A minibinder for the N-terminal domain of a bacterial DNA methyltransferase

The target is the N-terminal domain of a bacterial N6 adenine-specific DNA methyltransferase. Its site is largely helical, with hydrophobic side chains set among charged ones.

Target sequence: MAKEQNGNFEAQLFKAADKLRKNIDAAEYKNVVLGLIFLKYISDSFQELYDQLANKAFSPYDDPEDRDEYTAKNVFFVPQQARWNHLQARAKLPTIGIELDQAMDAIEKENPQLKNVLPKVF

The starting binder, a mostly helical chain of 91 residues: MNLSKLLDREDLEKLLEFDEEMADAFFELDETHGEELDDEERQAFMKDVMERFRRENGISEEVAQAMARLMLDVLEDFAEAFGESGRRRRS

Computed backbone of the complex, before any changes:
Amino acid sequence: MAKEQNGNFEAQLFKAADKLRKNIDAAEYKNVVLGLIFLKYISDSFQELYDQLANKAFSPYDDPEDRDEYTAKNVFFVPQQARWNHLQARAKLPTIGIELDQAMDAIEKENPQLKNVLPKVF
Amino acid sequence: MNLSKLLDREDLEKLLEFDEEMADAFFELDETHGEELDDEERQAFMKDVMERFRRENGISEEVAQAMARLMLDVLEDFAEAFGESGRRRRS
């Protein structure tokens, strides 16, 4: 069908990566991809707990914005400007590179332990 | 949505190493005048890089698929932005 041009995700992955790389230089490509991987990974972990806390059937009195809930579960808190759905909605803006940097800074402000552990390598 | 449940901390570190190897491979293709290779030859080269990395790191096929899906998800959003507008004004 229209979704299966080459038969696996590897071919699709290479086309997307090659397209991104041709639009930015190699050093920036590496930083952008690493940053996106960290943001999505951390945001997905956050969003899972957020959704549990926001579910009034199971958590009628919990505040999904309460940082202590995340600390208690060893989940990093992700401020609103760093959440994946926010960044994804803004991916086409010319300022997205700055916004990605700001998102990482905001996560590190909320989770100081990540500043020592996330020097753009994790 | 549960990518963090499929990839533990060690898998994430390997994914980041893979991303670096992918970037290095793309850079090597550019240095060797990458436009001399057609799209199939470029895909074969990069596929070989992925396969070697997977074998050398003992990554299961399930984990490798989760890694590839994660990378594709993040790149599709940005590739679409660049593909329609050309170059980003900020880099």

Every structure and effect described here is computed, with no laboratory measurement behind it. Each step edits the binder and is compared with the template, the best design so far.

Once Met46Leu + Lys47Arg + Phe82Met is introduced, the binder is predicted to be neither tighter nor weaker. Leu46 keeps methionine's contact with target Phe14, Arg47 turns a marginal contact into a salt bridge with target Glu10, and Met82 touches target Ile24 as well as Leu20. The pose shifts, trading some contacts for others, and the template stands.

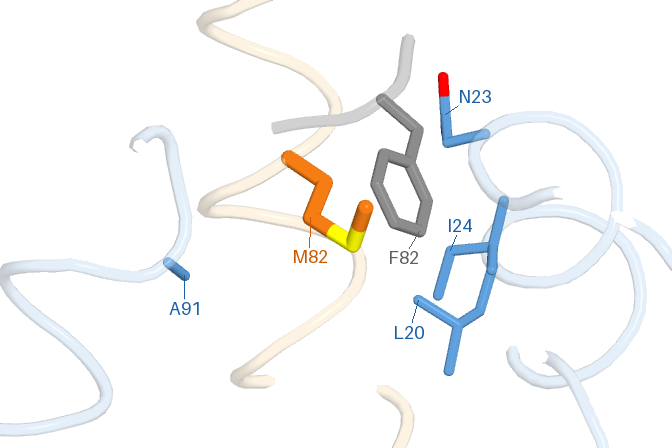
Phe82Met near target Leu20, Asn23, Ile24 and Ala91, with the old side chain gray, the new one orange and target residues blue. Here and below, any dashes link polar atoms that lie close in one sampled model; some don't hold up in repeat predictions, and the text doesn't count them.

Leu75Asn + Phe82Leu renders the modelled binder less sticky toward the target, and is dropped. In the template, Leu75 lies against target Ala16 and Ala17, and Phe82 against target Leu20. The variant cannot be placed reliably, but a polar amide plausibly suits the alanine patch poorly.

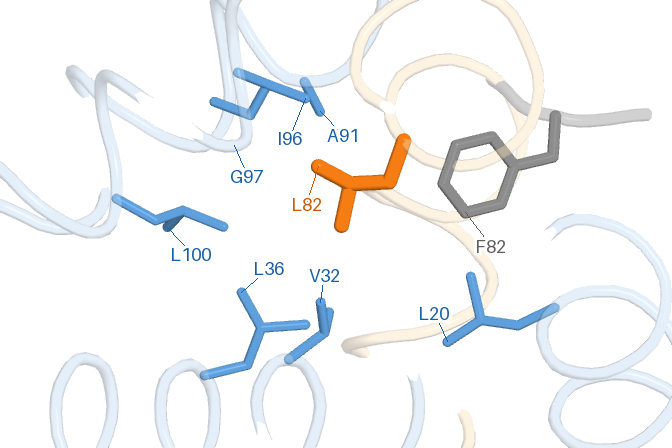
Phe82Leu laid onto the template's pose, near target Leu20, Leu36 and Ile96.

With Phe27Leu + Arg42Val + Asp77Glu, the predicted verdict is a large improvement. The pose shifts, and position 27 moves from target Ala26 to Tyr29 and Lys30. Arg42 pairs with target Asp18 but sits near the like charge of target Arg21, whereas Val42 makes a nonpolar contact with target Phe14. The longer Glu77 hydrogen-bonds to target Trp84 instead of Gln88. Relief of repulsion and better packing may both contribute, and all three edits enter the template.

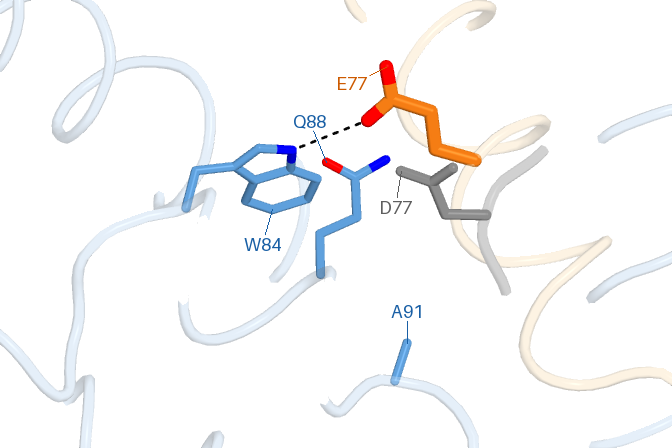
Asp77Glu beside target Trp84, Gln88 and Ala91.

Predicted binding after Leu15Met + Met71Tyr + Phe78Gly deteriorates sharply. In the template, Leu15 touches target Ile37 and Tyr41, Met71 touches target Leu13 and Ile37, and Phe78 nestles among target Leu36, Trp84, Gln88, Ala91 and Ile96. No dependable complex emerges. Glycine would vacate that pocket and loosen the helix, though the other edits may also cost something.

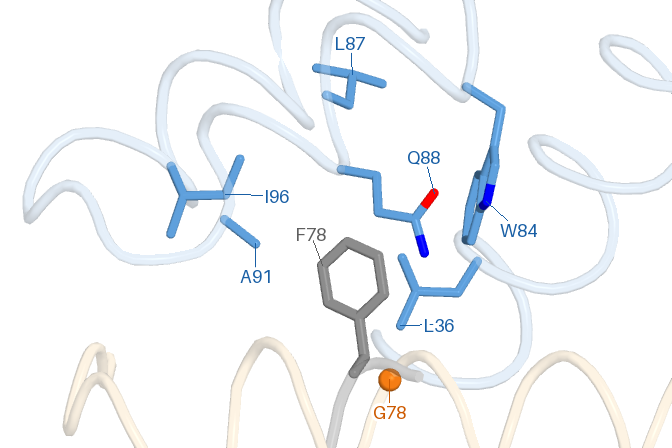
Phe78Gly among target Leu36, Trp84, Gln88, Ala91 and Ile96.

As a result of Leu7Val + Phe26Tyr, much predicted affinity is lost. Val7 replaces leucine's packing against target Tyr41 with a backbone hydrogen bond. Phe26, in the first helix, touches target Leu13, Phe14, Ala17 and Tyr29; Tyr26 leaves Leu13, reaches target Arg21 and hydrogen-bonds to target Asp18. The new bond apparently cannot offset the nonpolar contacts surrendered, and the template stays.

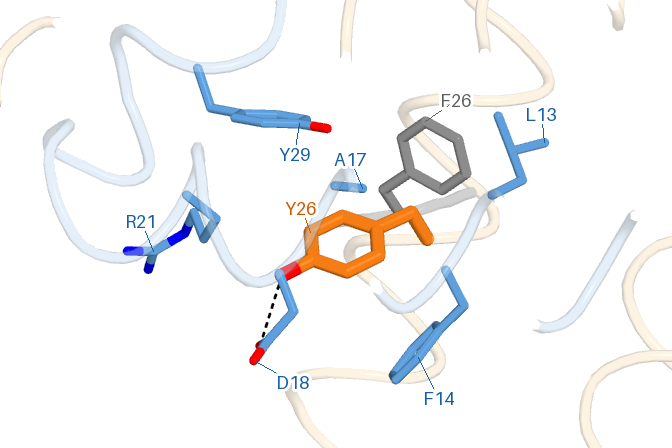
Phe26Tyr among target Leu13, Phe14, Ala17, Asp18, Arg21 and Tyr29.

Once Leu7Val + Leu72Ala + Val74Thr is introduced, the binder is expected to be far weaker. Val7 only grazes target Tyr41. Leu72 covers target Phe9, Gln12 and Leu13, while alanine scarcely reaches Leu13. Thr74 keeps valine's neighbors, target Leu36, Ile37, Lys40 and Trp84, but brings a hydroxyl into mostly nonpolar surroundings. The pose shifts, and reduced hydrophobic packing is the likely cost.

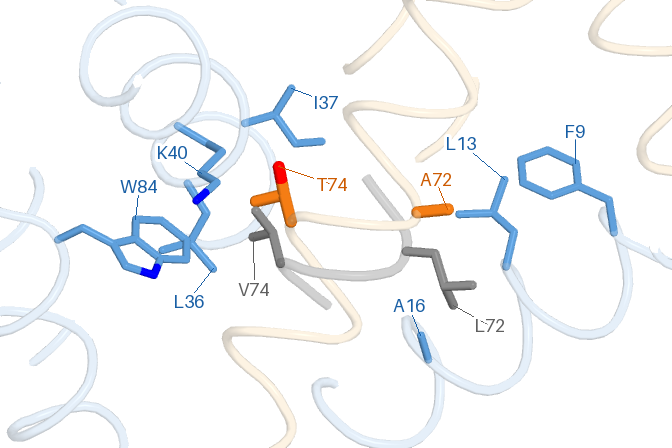
Val74Thr and Leu72Ala near target Phe9, Leu13, Leu36, Ile37 and Trp84.

Phe26Tyr + Gly83Asp makes the modelled binder much less sticky. Tyrosine again adds a hydroxyl beside target Phe14 and Ala17, while aspartate replaces a flexible loop glycine that brushes target Asn23. The variant's placement is too uncertain to separate their effects.

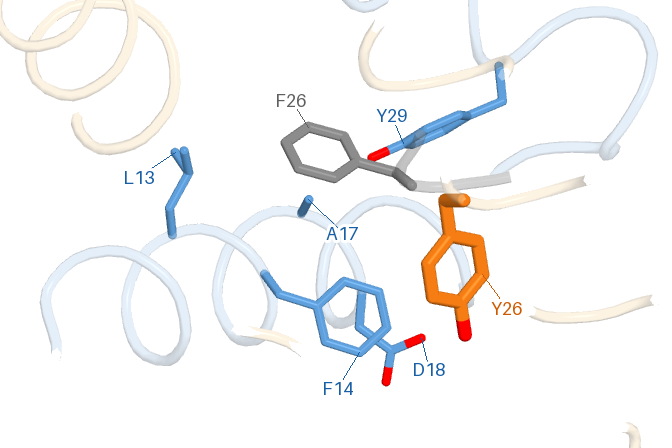
Phe26Tyr laid onto the template's pose, near target Leu13, Phe14, Ala17 and Asp18.

For Ala68Met + Phe82Met + Arg89His, the computed verdict is impairment. Position 68 touches target Phe9 either way, and position 89 has no lasting partner. Met82 keeps target Asn23 and Ile24 and gains Ala91, but gives up phenylalanine's contacts with Leu20 and Ile96 and a backbone hydrogen bond to Asn23. Methionine is tolerated in the first step, so any preference for the ring may depend on pose and accompanying edits.

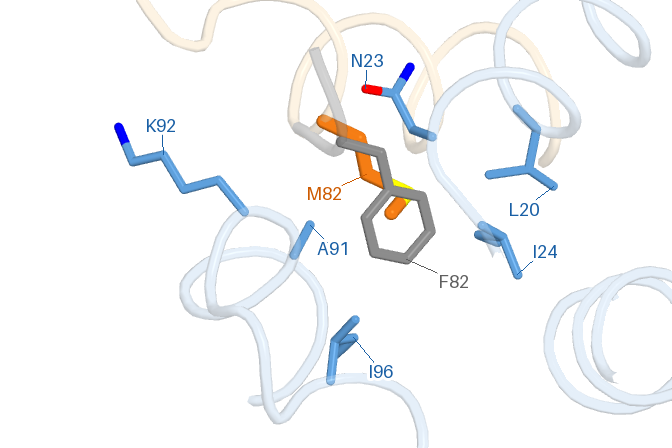
Phe82Met near target Leu20, Asn23, Ile24, Ala91 and Ile96.

Predicted binding after Ser4Ile + Phe26Tyr + Met46Phe remains comparable. Ile4 exchanges serine's hydrogen bond to target Glu48 for packing along target Asp44, Ser45 and Glu48. Tyr26 again leaves target Leu13 and bonds to Asp18. Phe46, in the second helix, adds target Phe14 to methionine's contact with Glu10, perhaps compensating for losses elsewhere. The template is unchanged.

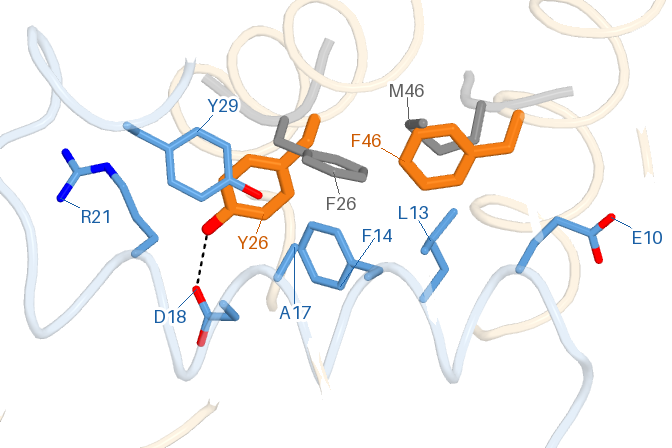
Phe26Tyr and Met46Phe near target Glu10, Leu13, Phe14 and Asp18.

With Leu16Ile + Asp30Thr + Met46Gln, predicted affinity falls steeply. In the template, Leu16 lightly touches target Leu34 and Phe38, Met46 rests on target Glu10, and Asp30 forms a salt bridge with target Arg21 despite the nearby Asp18. The variant has no trustworthy pose. Threonine cannot keep that bridge, and two new β-branched residues may strain the first helix.

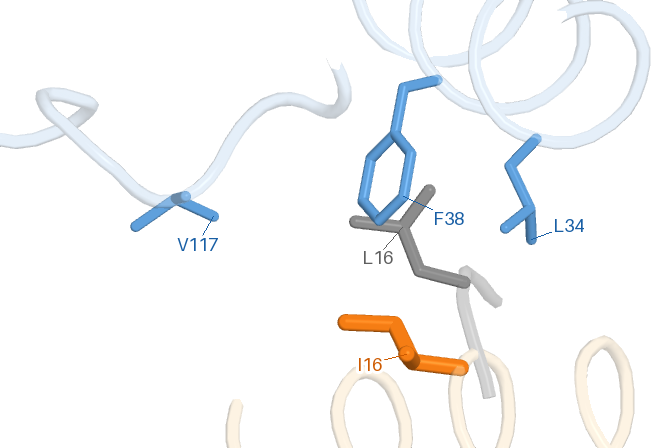
Leu16Ile beside target Leu34, Phe38 and Val117.

Once Glu20Leu + Met71Phe + Gly83Gln is introduced, the modelled binder becomes far weaker. Leucine at position 20 keeps target Leu34 but forfeits glutamate's salt bridge with target Lys30. Phe71 adds target Val33 to Leu13 and Ile37, and Gln83 remains peripheral. The missing charge pair, or a rigid ring replacing adaptable methionine, could explain the loss.

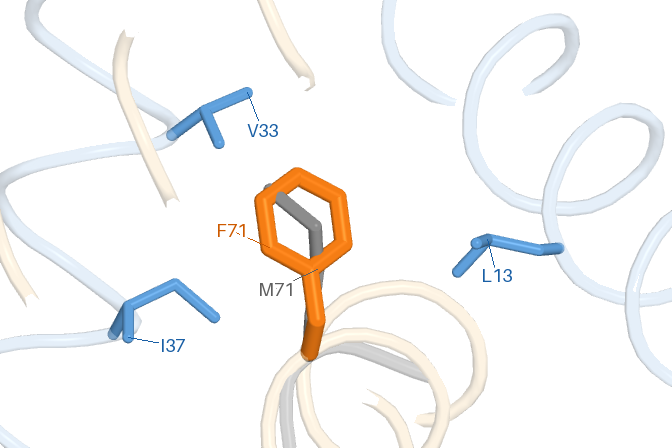
Met71Phe against target Leu13, Val33 and Ile37.

Asp39Asn + Ala68Ser + Leu75Ala leaves the binder much less sticky in the prediction. The edits remove the charge that pairs Asp39 with target Lys15, add a hydroxyl beside target Phe9, and shorten the side chain covering target Ala16 and Ala17. The resulting pose is unreliable. Both replacements of Leu75 accompany losses, suggesting that the small alanines need a sizeable nonpolar partner.

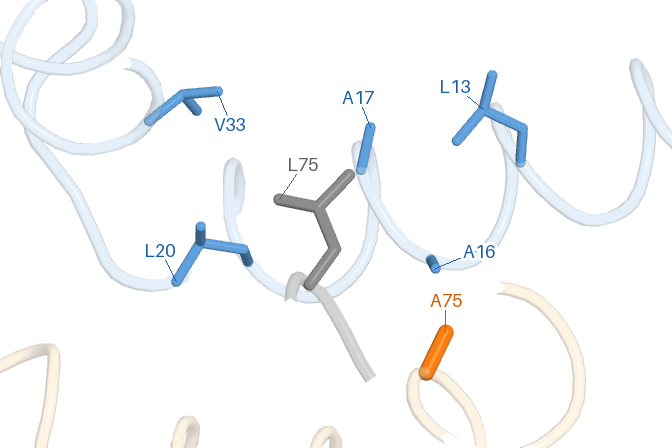
Leu75Ala laid onto the template's pose, near target Leu13, Ala16, Ala17 and Leu20.

If Ser4Ile + Phe26Tyr is introduced, the predicted verdict is severe impairment. No convincing complex forms. This variant differs from the ninth step's only in retaining Met46, so Met46Phe accounts for the better showing there. Its ring may support target Phe14 when tyrosine alters the neighboring packing.

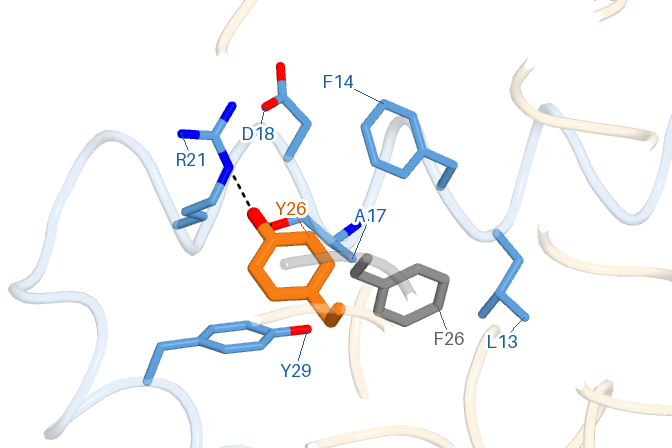
Phe26Tyr near target Leu13, Phe14, Ala17, Asp18 and Arg21.

Computed binding after Leu70Phe + Leu72Ala deteriorates. Both positions lie in the third helix. Phe70 keeps leucine's partners, target Ile37, Lys40 and Tyr41, while Ala72 retains target Gln12 and Leu13 but loses Phe9. Uncovering that aromatic residue is a plausible cost, and the template stands.

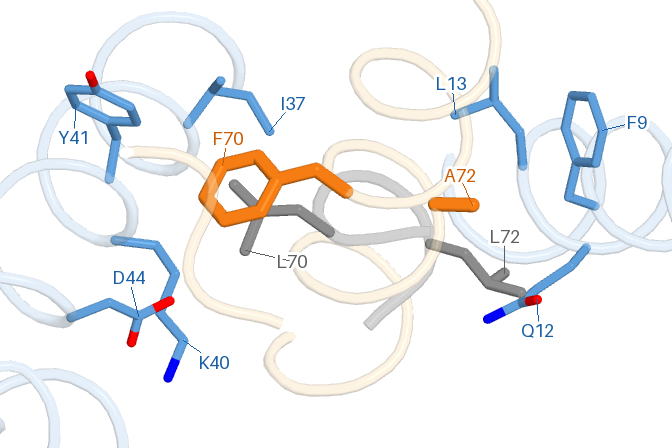
Leu70Phe and Leu72Ala near target Phe9, Leu13, Ile37, Lys40 and Tyr41.

As a result of Leu70Phe + Arg88Ser, predicted affinity is gained. Phe70 again meets target Ile37, Lys40 and Tyr41, perhaps filling the space more fully than leucine, while position 88 has no stable contact before or after. Elsewhere, binder Asn2 takes over Ser4's hydrogen bond to target Glu48, and binder Arg9 reaches target Phe76. Neither edit is isolated, and both enter the template.

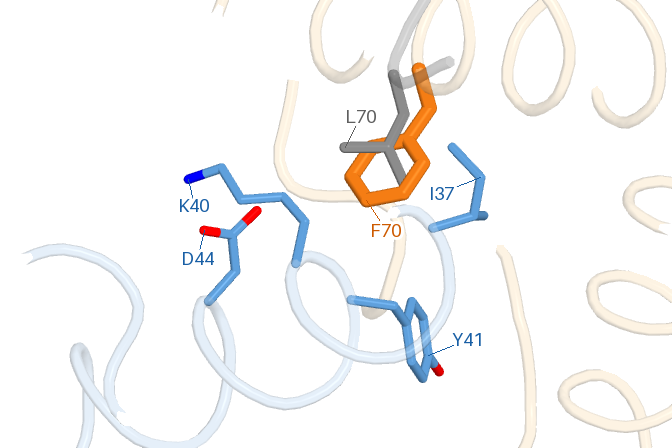
Leu70Phe beside target Ile37, Lys40, Tyr41 and Asp44.

Once Arg9Val + Lys47Arg + Leu72Ala is introduced, the binder is predicted to be weaker. Val9 loses arginine's hydrogen bond to the backbone of target Asn74 and most of its contact with target Phe76. Arg47 only skims target Glu10, which lysine rests against. Ala72 again releases target Phe9, adding to the case for leucine there.

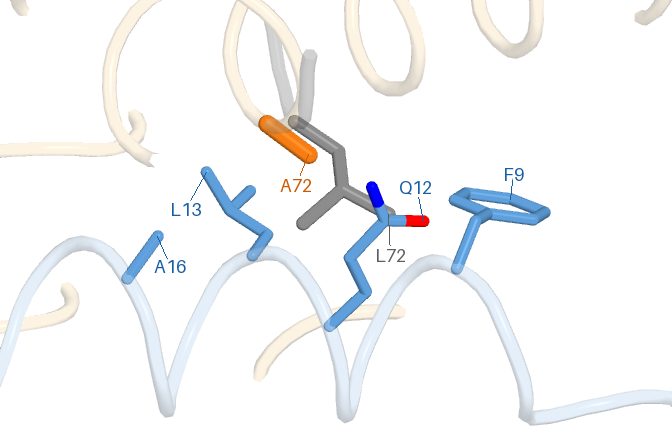
Leu72Ala near target Phe9, Gln12, Leu13 and Ala16.

Ser4Met + Glu40Lys renders the modelled binder less sticky. Ser4 sits against target Tyr41, whereas Met4 merely brushes target Asp44 and Glu48, and binder Asn2 loses its bond to Glu48. A larger residue may unsettle this loop. Position 40 hardly reaches the target, so contacts say little about its charge reversal.

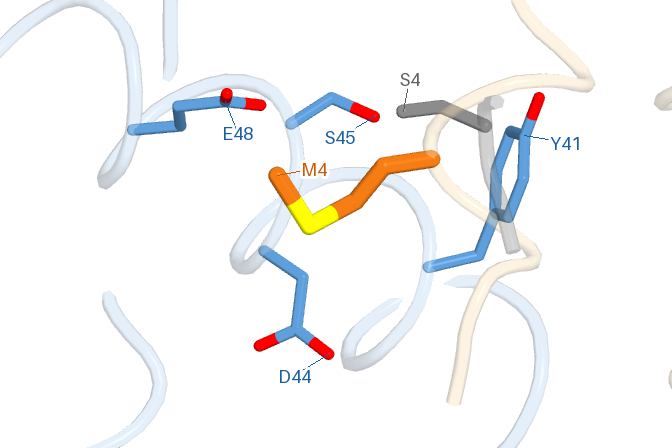
Ser4Met near target Tyr41, Asp44, Ser45 and Glu48.

The best design carries Phe27Leu + Arg42Val + Leu70Phe + Asp77Glu + Arg88Ser. It is predicted to bind far better than the starting binder, through a confidently modelled interface.

Its sequence: MNLSKLLDREDLEKLLEFDEEMADAFLELDETHGEELDDEEVQAFMKDVMERFRRENGISEEVAQAMARFMLDVLEEFAEAFGESGRSRRS

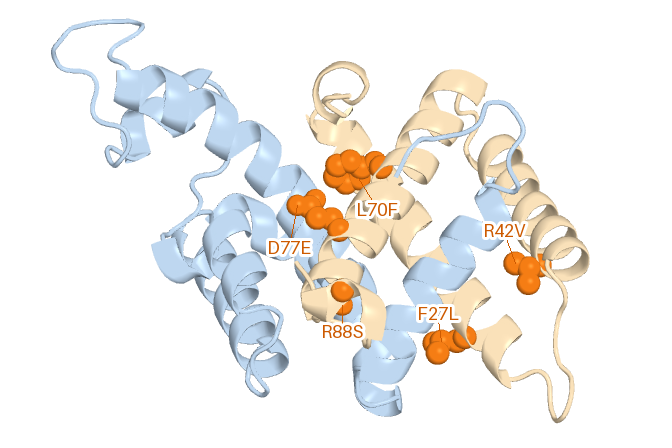
The whole final complex, with the target pale blue, the binder pale orange and side chains that differ from the start as orange spheres.

The predictions favor a hydrophobic third helix, although grouped edits leave most individual preferences inferred. Phe70 meets target Ile37 and Tyr41, flexible Met71 spans target Leu13 and Ile37, and Leu72 covers target Phe9. Val74 and Phe78 supply nonpolar bulk near target Leu36 and Trp84, Leu75 covers target Ala17, and Phe82 lies by target Ile24. Elsewhere, the favored residues are Phe26 and Val42 against target Phe14, and Leu27 against target Tyr29.

Around this core, the models favor acidic residues at binder positions 20, 30 and 39, facing target Lys30, Arg21 and Lys15, with Glu77 bonding to target Trp84 and Arg9 reaching target Asn74. They argue against shrinking positions 72, 75 or 78, making the core polar, enlarging Ser4, placing positive charge near target Arg21, or using Tyr26 without a compensating edit such as Met46Phe.